Binder swaps against a BsuPI domain protein

The target is the intracellular proteinase inhibitor BsuPI domain-containing protein from Bacillaceae.

Target sequence: MKKLSLYTLSSFFLLAGCSSGTDLNDVQFVHSQFVSEPMPTFAMILENENNQEIDVAYELLFLDDGVNEYFEHESASIHAEIPNTIPGDQEFTFSVNLEEVPPDDILENLYDFDLNLQEFDGDEIVNERTIEVRAE

Starting minibinder sequence: MSREEIEKRIKEILKKYKKIFLKWLKKQERVPPLELQFVIASLRSYILKEVYKNIPVEKRRAKKVFEELFEPFKKFVEEEVAKKNQ

Folding the sequences together gives this model.
Amino acid sequence: MKKLSLYTLSSFFLLAGCSSGTDLNDVQFVHSQFVSEPMPTFAMILENENNQEIDVAYELLFLDDGVNEYFEHESASIHAEIPNTIPGDQEFTFSVNLEEVPPDDILENLYDFDLNLQEFDGDEIVNERTIEVRAE
Amino acid sequence: MSREEIEKRIKEILKKYKKIFLKWLKKQERVPPLELQFVIASLRSYILKEVYKNIPVEKRRAKKVFEELFEPFKKFVEEEVAKKNQ
Repeated sequence: MKKLSLYTLSSFFLLAGCSSGTDLNDVQFVHSQFVSEPMPTFAMILENENNQEIDVAYELLFLDDGVNEYFEHESASIHAEIPNTIPGDQEFTFSVNLEEVPPDDILENLYDFDLNLQEFDGDEIVNERTIEVRAE
Repeated sequence: MSREEIEKRIKEILKKYKKIFLKWLKKQERVPPLELQFVIASLRSYILKEVYKNIPVEKRRAKKVFEELFEPFKKFVEEEVAKKNQ
């Protein structure tokens, strides 16, 4: 009879399980919205469905080239270079400063973009994921 | 630049945005929870950008000090909105 000890299998799983317990696929896009006051901001709400904190940075690329050019010319940031630590099982918000309220043709085209999420471990990007966000 | 000087400069920036926030809040009848979430995120982003622009130290160091000082500022914002909503 052959009996593999549960202790032996558990030891192997424990040793093999030293990796991070976070998965960027468990960070979900929830909502985006322009708000004009108190200061003009394009906000994106995400939810961290991991039960552990995750360090995340982002980059936006709008489908409309006019919007992309607008942000470059208005000195607005379309990416976060330094990750934010997002607690487990919480919503969190990324936001882009706009310095002034954009014209209507920019505003109506803000809601179609690719959101590139970058997971950090210390100073290193260890994972990357792009979410295609499309209005209605 | 010493940590104390970094803190002093960040506090000056926070004081500027406290005034902006209070002026805006005075115009509001109430602030729903989702709007509060956006207001806090907007304040964080604008303040942090100004910290990076005006404080000539390594960004990770500046962000660390900022995070410690922003927490009481966030609580102040939450408390003032709670008063408004009563």

All structures and binding effects here are model predictions, so experiments might show something different.

Q: In round 1, does the binder with Q37R, F38W and K63R bind more tightly or more loosely than the starting design?

A: Neither; it is predicted to bind about as well. On binder helix 2, Gln37 lies against the target's Ile45, whereas Arg37 forms a salt bridge with target Glu91. Trp38 keeps the contacts of Phe38 and also reaches target His31. On helix 3, Arg63 makes much the same hydrogen bonds as Lys63, to target Asn84 and the Pro83 backbone. The new contacts bring no net gain, so the starting design remains the parent sequence, on which the next swaps are made.

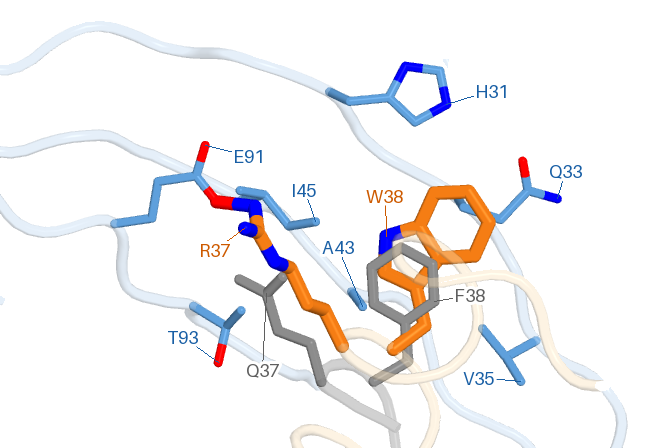
F38W and Q37R near target His31, Ile45 and Glu91, with old side chains gray, new ones orange and target residues blue. Dashes in these pictures mark polar contacts in a single prediction; only those that persist from model to model count as bonds in the text.

Q: In round 2, is binding better after F38W, V39I and Y46L, or not?

A: It is predicted to be far worse. In the parent sequence, these helix 2 residues cover target Val35, Pro38, Met39 and their neighbors, and Tyr46 hydrogen bonds to the target's backbone. The variant cannot be placed reliably on the target, and no single swap can be blamed. All three are dropped.

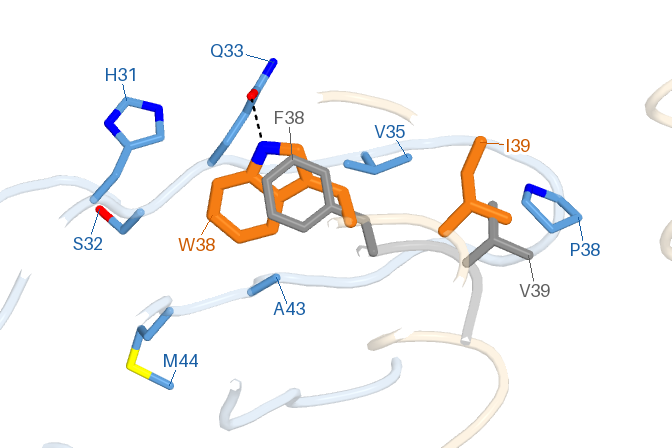
F38W and V39I near target Gln33, Val35 and Pro38.

Q: Would S45R, in round 3, leave the binder binding any differently?

A: Yes, far more weakly in the model. Binder Ser45, on helix 2, hydrogen bonds to target Asn97 through both backbone and side chain. With arginine, no trustworthy bound structure emerges, perhaps because so long a residue cannot fit where the helix comes this close. Ser45 stays.

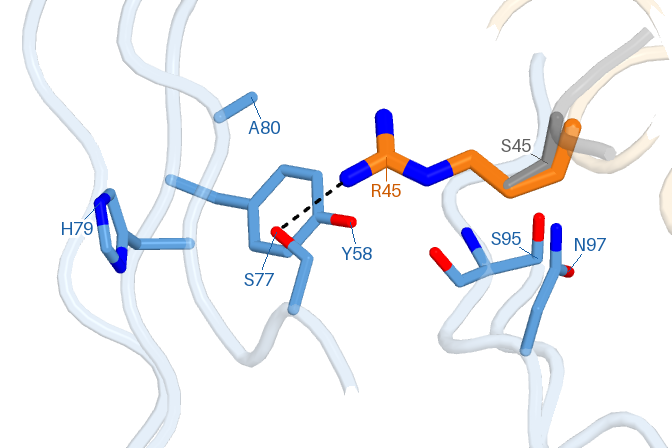
S45R near target His79, Ser95 and Asn97.

Q: In round 4, does F38L make binding tighter or looser?

A: Tighter, by prediction. Binder Phe38 rests on target Gln33, Val35, Ala43 and Ile45, and leucine keeps all of these but Ala43. A smaller, branched side chain may settle more easily onto this largely hydrophobic strand surface. F38L joins the parent sequence.

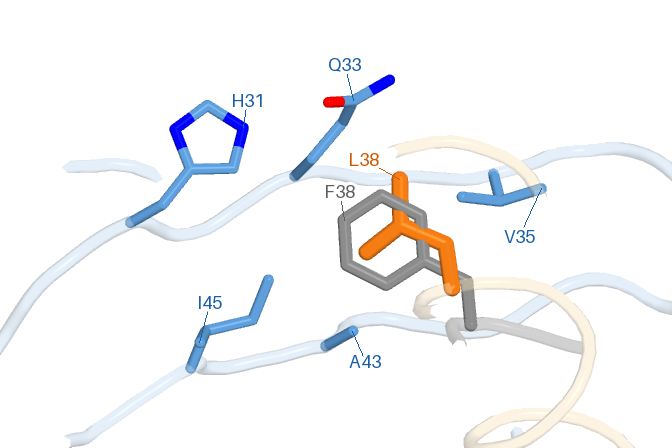
F38L near target Gln33, Val35, Ala43 and Ile45.

Q: Is binding better after L34Y in round 5?

A: No, it is computed to be worse. Leu34, on binder helix 2, leans on target His31. Tyrosine adds hydrogen bonds to target His31 and Gln33 and touches Ile45, but binder Leu38 loses target Gln33 and Val35, and binder Ser42 loses its bond to the target's Met39 backbone. The larger ring seems to gain its contacts at its neighbors' expense. Leu34 stays.

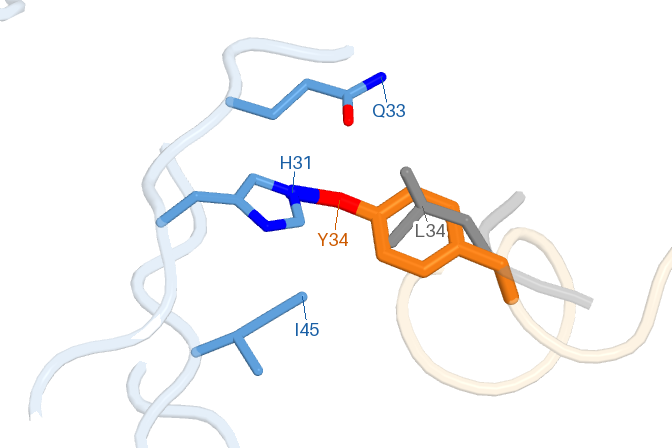
L34Y near target His31, Gln33 and Ile45.

Q: Would Y46H, in round 6, change how well the binder holds the target?

A: No, essentially no change is predicted. Like Tyr46, histidine touches target Met39 and Asn97 and bonds to the Pro40 backbone. It gives up hydrogen bonds to the backbone of target Leu98 and Glu99 and bonds to Thr41 instead, apparently an even trade. The parent sequence keeps Tyr46.

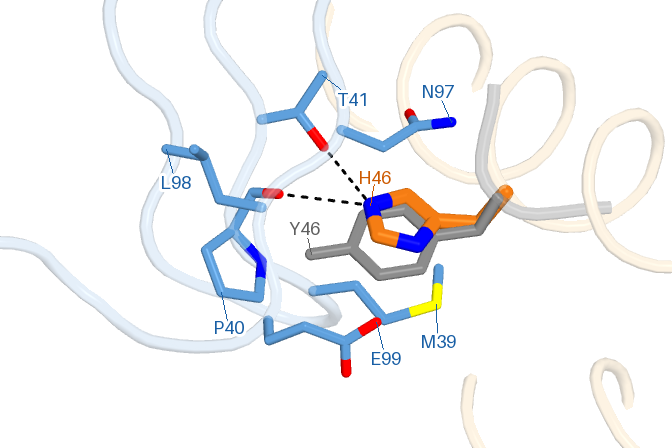
Y46H near target Met39, Pro40, Thr41 and Asn97.

Q: In round 7, does the Y46E variant bind more tightly or more loosely than the parent sequence?

A: Neither; its modelled binding is about the same. Glutamate loses the tyrosine's bonds to the target backbone, but still touches target Met39 and hydrogen bonds to Asn97. Binder Ser42 also exchanges its bond to target Met39 for bonds to Asn97, which may help compensate. The swap is not kept.

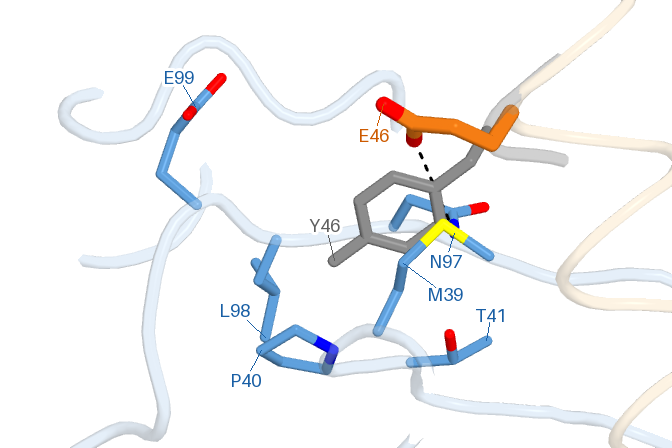
Y46E near target Met39, Asn97 and Glu99.

Q: In round 8, is binding better after Y17L, S42Y and R60E, or not?

A: The prediction is far worse. In the parent sequence, Tyr17 on helix 1 touches target Met39, Ser42 on helix 2 bonds to target Met39 and Thr41, and Arg60 on helix 3 pairs with target Asp123. The variant has no dependable bound arrangement. Crowding at position 42 and charge repulsion at 60 are plausible causes, but the effects cannot be separated. None is kept.

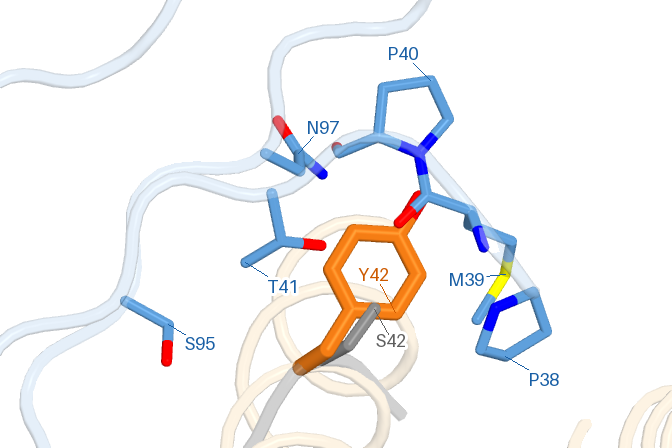
S42Y, with the variant laid onto the earlier design's pose, near target Met39, Thr41 and Asn97.

Q: Would I20V, in round 9, make any difference to binding?

A: Essentially none is expected. Ile20, on binder helix 1, only grazes target Pro38 and Met39, and the shorter valine makes no lasting contact. There seems to be little to lose here, and the parent sequence stands.

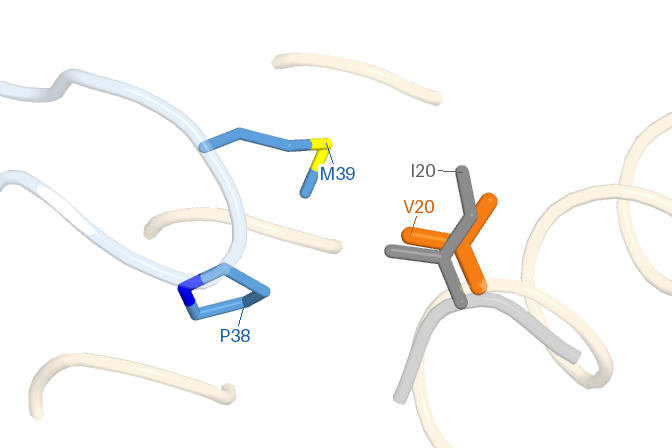
I20V near target Pro38 and Met39.

Q: In round 10, does K49D tighten or loosen binding?

A: It tightens predicted binding. Lys49, on binder helix 2, forms a salt bridge with target Glu99, while aspartate puts a negative charge near that same glutamate. This would normally be unfavorable, so the contacts do not explain the gain. K49D is carried forward.

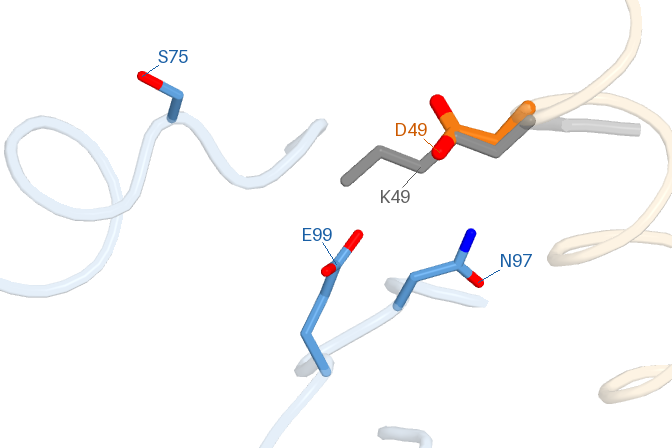
K49D near target Ser75, Asn97 and Glu99.

Q: Is binding better after Q37R, L43F and Y46H in round 11?

A: Better, yes, in the model. Arg37 turns a hydrogen bond with target Glu91 into a salt bridge. On helix 2, Leu43 touches only target Met39, whereas the broader Phe43 also covers Pro38. His46 adds hydrogen bonds to target Thr41 and Asn97 while losing the one to Glu99, and binder Ser45 loses its bond to the target's Ser95 backbone. Y46H alone makes no difference in round 6, but the parent sequence has since changed, so no one swap gets the credit. All three are kept.

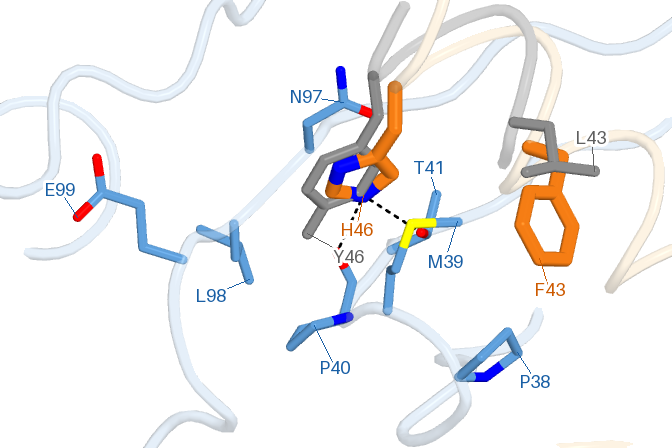
Y46H and L43F near target Pro38, Met39, Thr41 and Asn97.

Q: Would H46Y, in round 12, leave the binder binding any differently?

A: Yes, more weakly, by prediction. Tyrosine reaches the backbone of target Leu98 but lacks histidine's bonds to Thr41 and Asn97, and binder Tyr52 loses contact with target Ile82. Since the two residues tie in round 6, histidine's advantage appears to depend on the surrounding swaps. His46 stays.

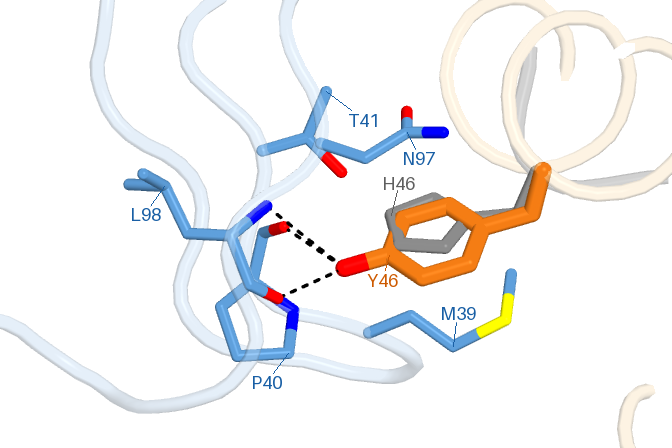
H46Y near target Pro40, Thr41, Asn97 and Leu98.

Q: In round 13, does the H46K variant bind more tightly or more loosely?

A: More loosely, as modelled. Lysine still touches target Met39 and Asn97 and gains a salt bridge with Glu99. However, histidine's hydrogen bonds disappear, as does the bond from binder Ser42 to target Met39. A flexible charge pair seems a poor substitute for that network, and the swap is dropped.

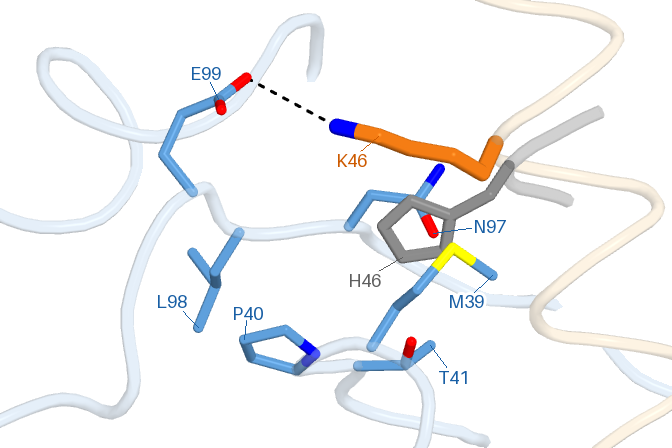
H46K near target Met39, Thr41, Asn97 and Glu99.

Q: In round 14, is binding better after A41H, F43M and K59E, or not?

A: It is computed to be far worse. On helix 2, His41 keeps alanine's contact with target Thr93 and adds a hydrogen bond to it, while Met43 loses the phenylalanine's contact with target Met39. On helix 3, Glu59 gives up lysine's salt bridge to target Glu81. Either loss, or the added bulk at 41, could outweigh the contacts gained here and elsewhere. The parent sequence is unchanged.

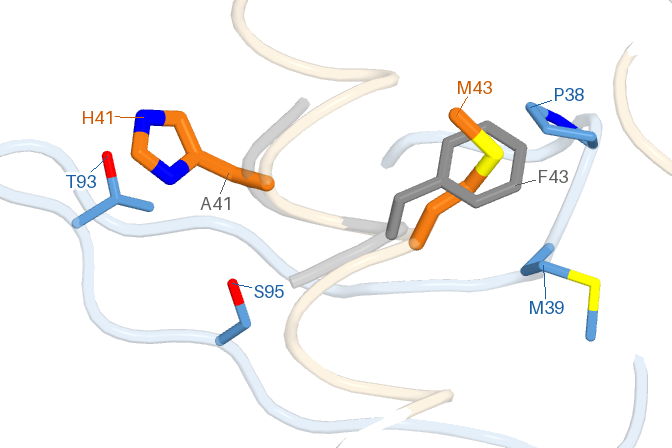
A41H and F43M near target Pro38, Met39, Thr93 and Ser95.

Q: Would S42R, in round 15, alter binding?

A: Yes, it is expected to weaken it. Binder Ser42 hydrogen bonds to target Thr41 and the Met39 backbone. Arginine loses those bonds and stretches to target Val35 and the Glu37 backbone. Although binder Lys27 gains a salt bridge with target Glu37, binder Leu38 comes away from its whole patch, suggesting that the bulk shifts the helix. Ser42 stays.

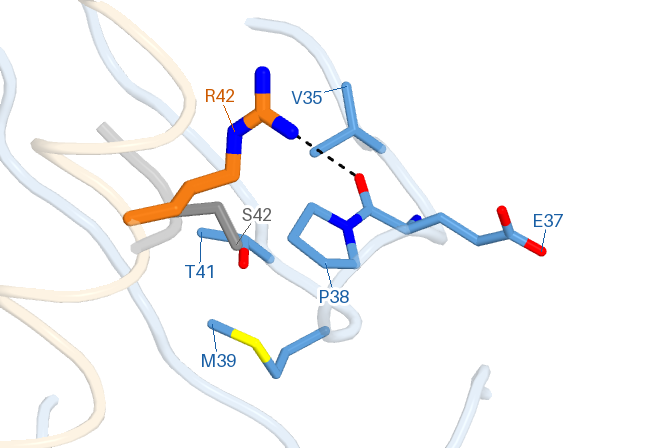
S42R near target Val35, Glu37, Met39 and Thr41.

Q: In round 16, does D49S make binding tighter or looser?

A: Neither; predicted binding is about level. Both residues only brush target Asn97, and losing the links from binder His46 to target Asn97 and binder Tyr52 to target Ile82 has no clear cost. The gain in round 10 may therefore owe more to removing lysine than to adding aspartate. Asp49 remains.

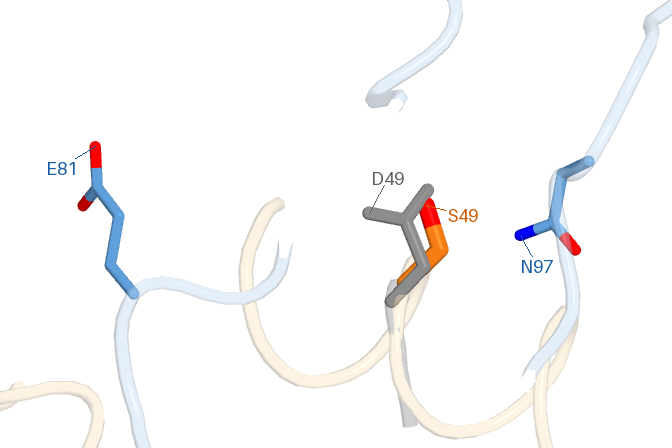
D49S near target Glu81 and Asn97.

Q: Is binding better after L34S in round 17?

A: No, the model makes it far worse. Binder Leu34 rests against target His31, while serine holds no stable contact with the target. Losing nonpolar cover probably matters, though this contact alone hardly explains so large a drop. Leu34 is retained.

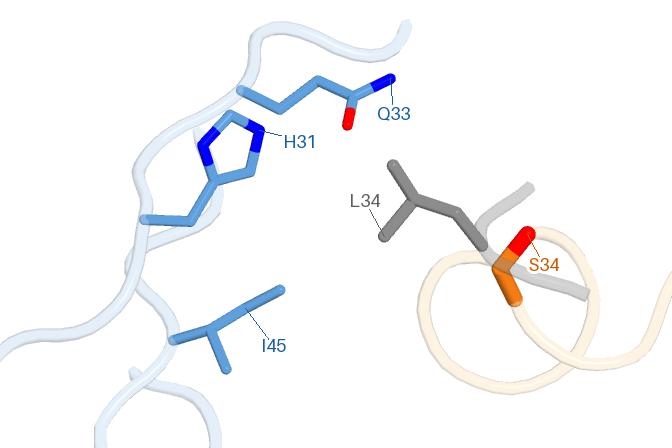
L34S near target His31, Gln33 and Ile45.

Q: Would H46V, in round 18, leave the binder binding any differently from the parent sequence?

A: Yes, weaker binding is predicted. Valine touches only target Met39, and its side chain cannot make histidine's hydrogen bonds, which probably contributes. Binder Ser42 also loses its bond to target Met39, and binder Tyr52 parts from target Ile82, although binder Ser45 gains contact with target Ser95. His46 stays.

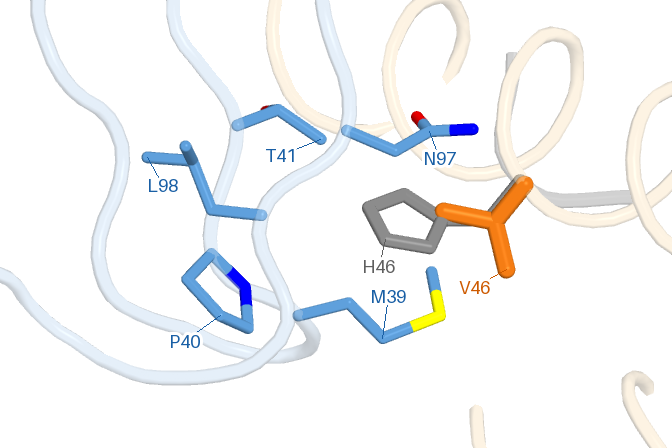
H46V near target Met39, Pro40, Thr41 and Asn97.

The best design overall comes from round 11 and carries Q37R, F38L, L43F, Y46H and K49D. It is predicted to bind far better than the start, with a confidently modelled interface.

Final sequence: MSREEIEKRIKEILKKYKKIFLKWLKKQERVPPLELRLVIASFRSHILDEVYKNIPVEKRRAKKVFEELFEPFKKFVEEEVAKKNQ

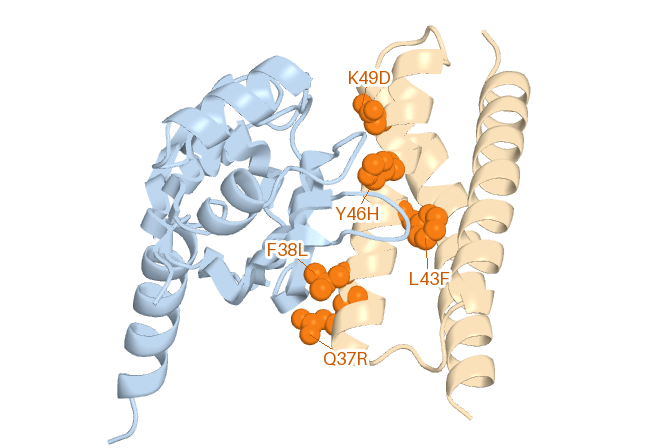
The whole final complex, with the target pale blue, the binder pale orange and side chains that differ from the start as orange spheres.

The predictions favor an interface carried by binder helix 2. They favor leucine at 34 against target His31, and leucine at 38 against target Gln33, Val35 and Ile45. Small serines at 42 and 45 suit the close hydrogen bonds to target Met39, Thr41 and Asn97. In the final setting, histidine at 46 does better than tyrosine, lysine or valine, while Arg37 by target Glu91 and Phe43 over target Pro38 and Met39 are supported only as part of a group. Position 49 favors aspartate over lysine, with serine doing about as well.

On either side, binder Tyr17 and Trp24 cover the target loop from Glu37 to Met39, and binder Lys59 and Arg60 offer positive charges to target Glu81 and Asp123, though none is tested alone. The predictions argue against arginine at 42 or 45, against serine or tyrosine at 34, and against gaining a hydrogen bond or salt bridge at the price of the packing around binder Leu38.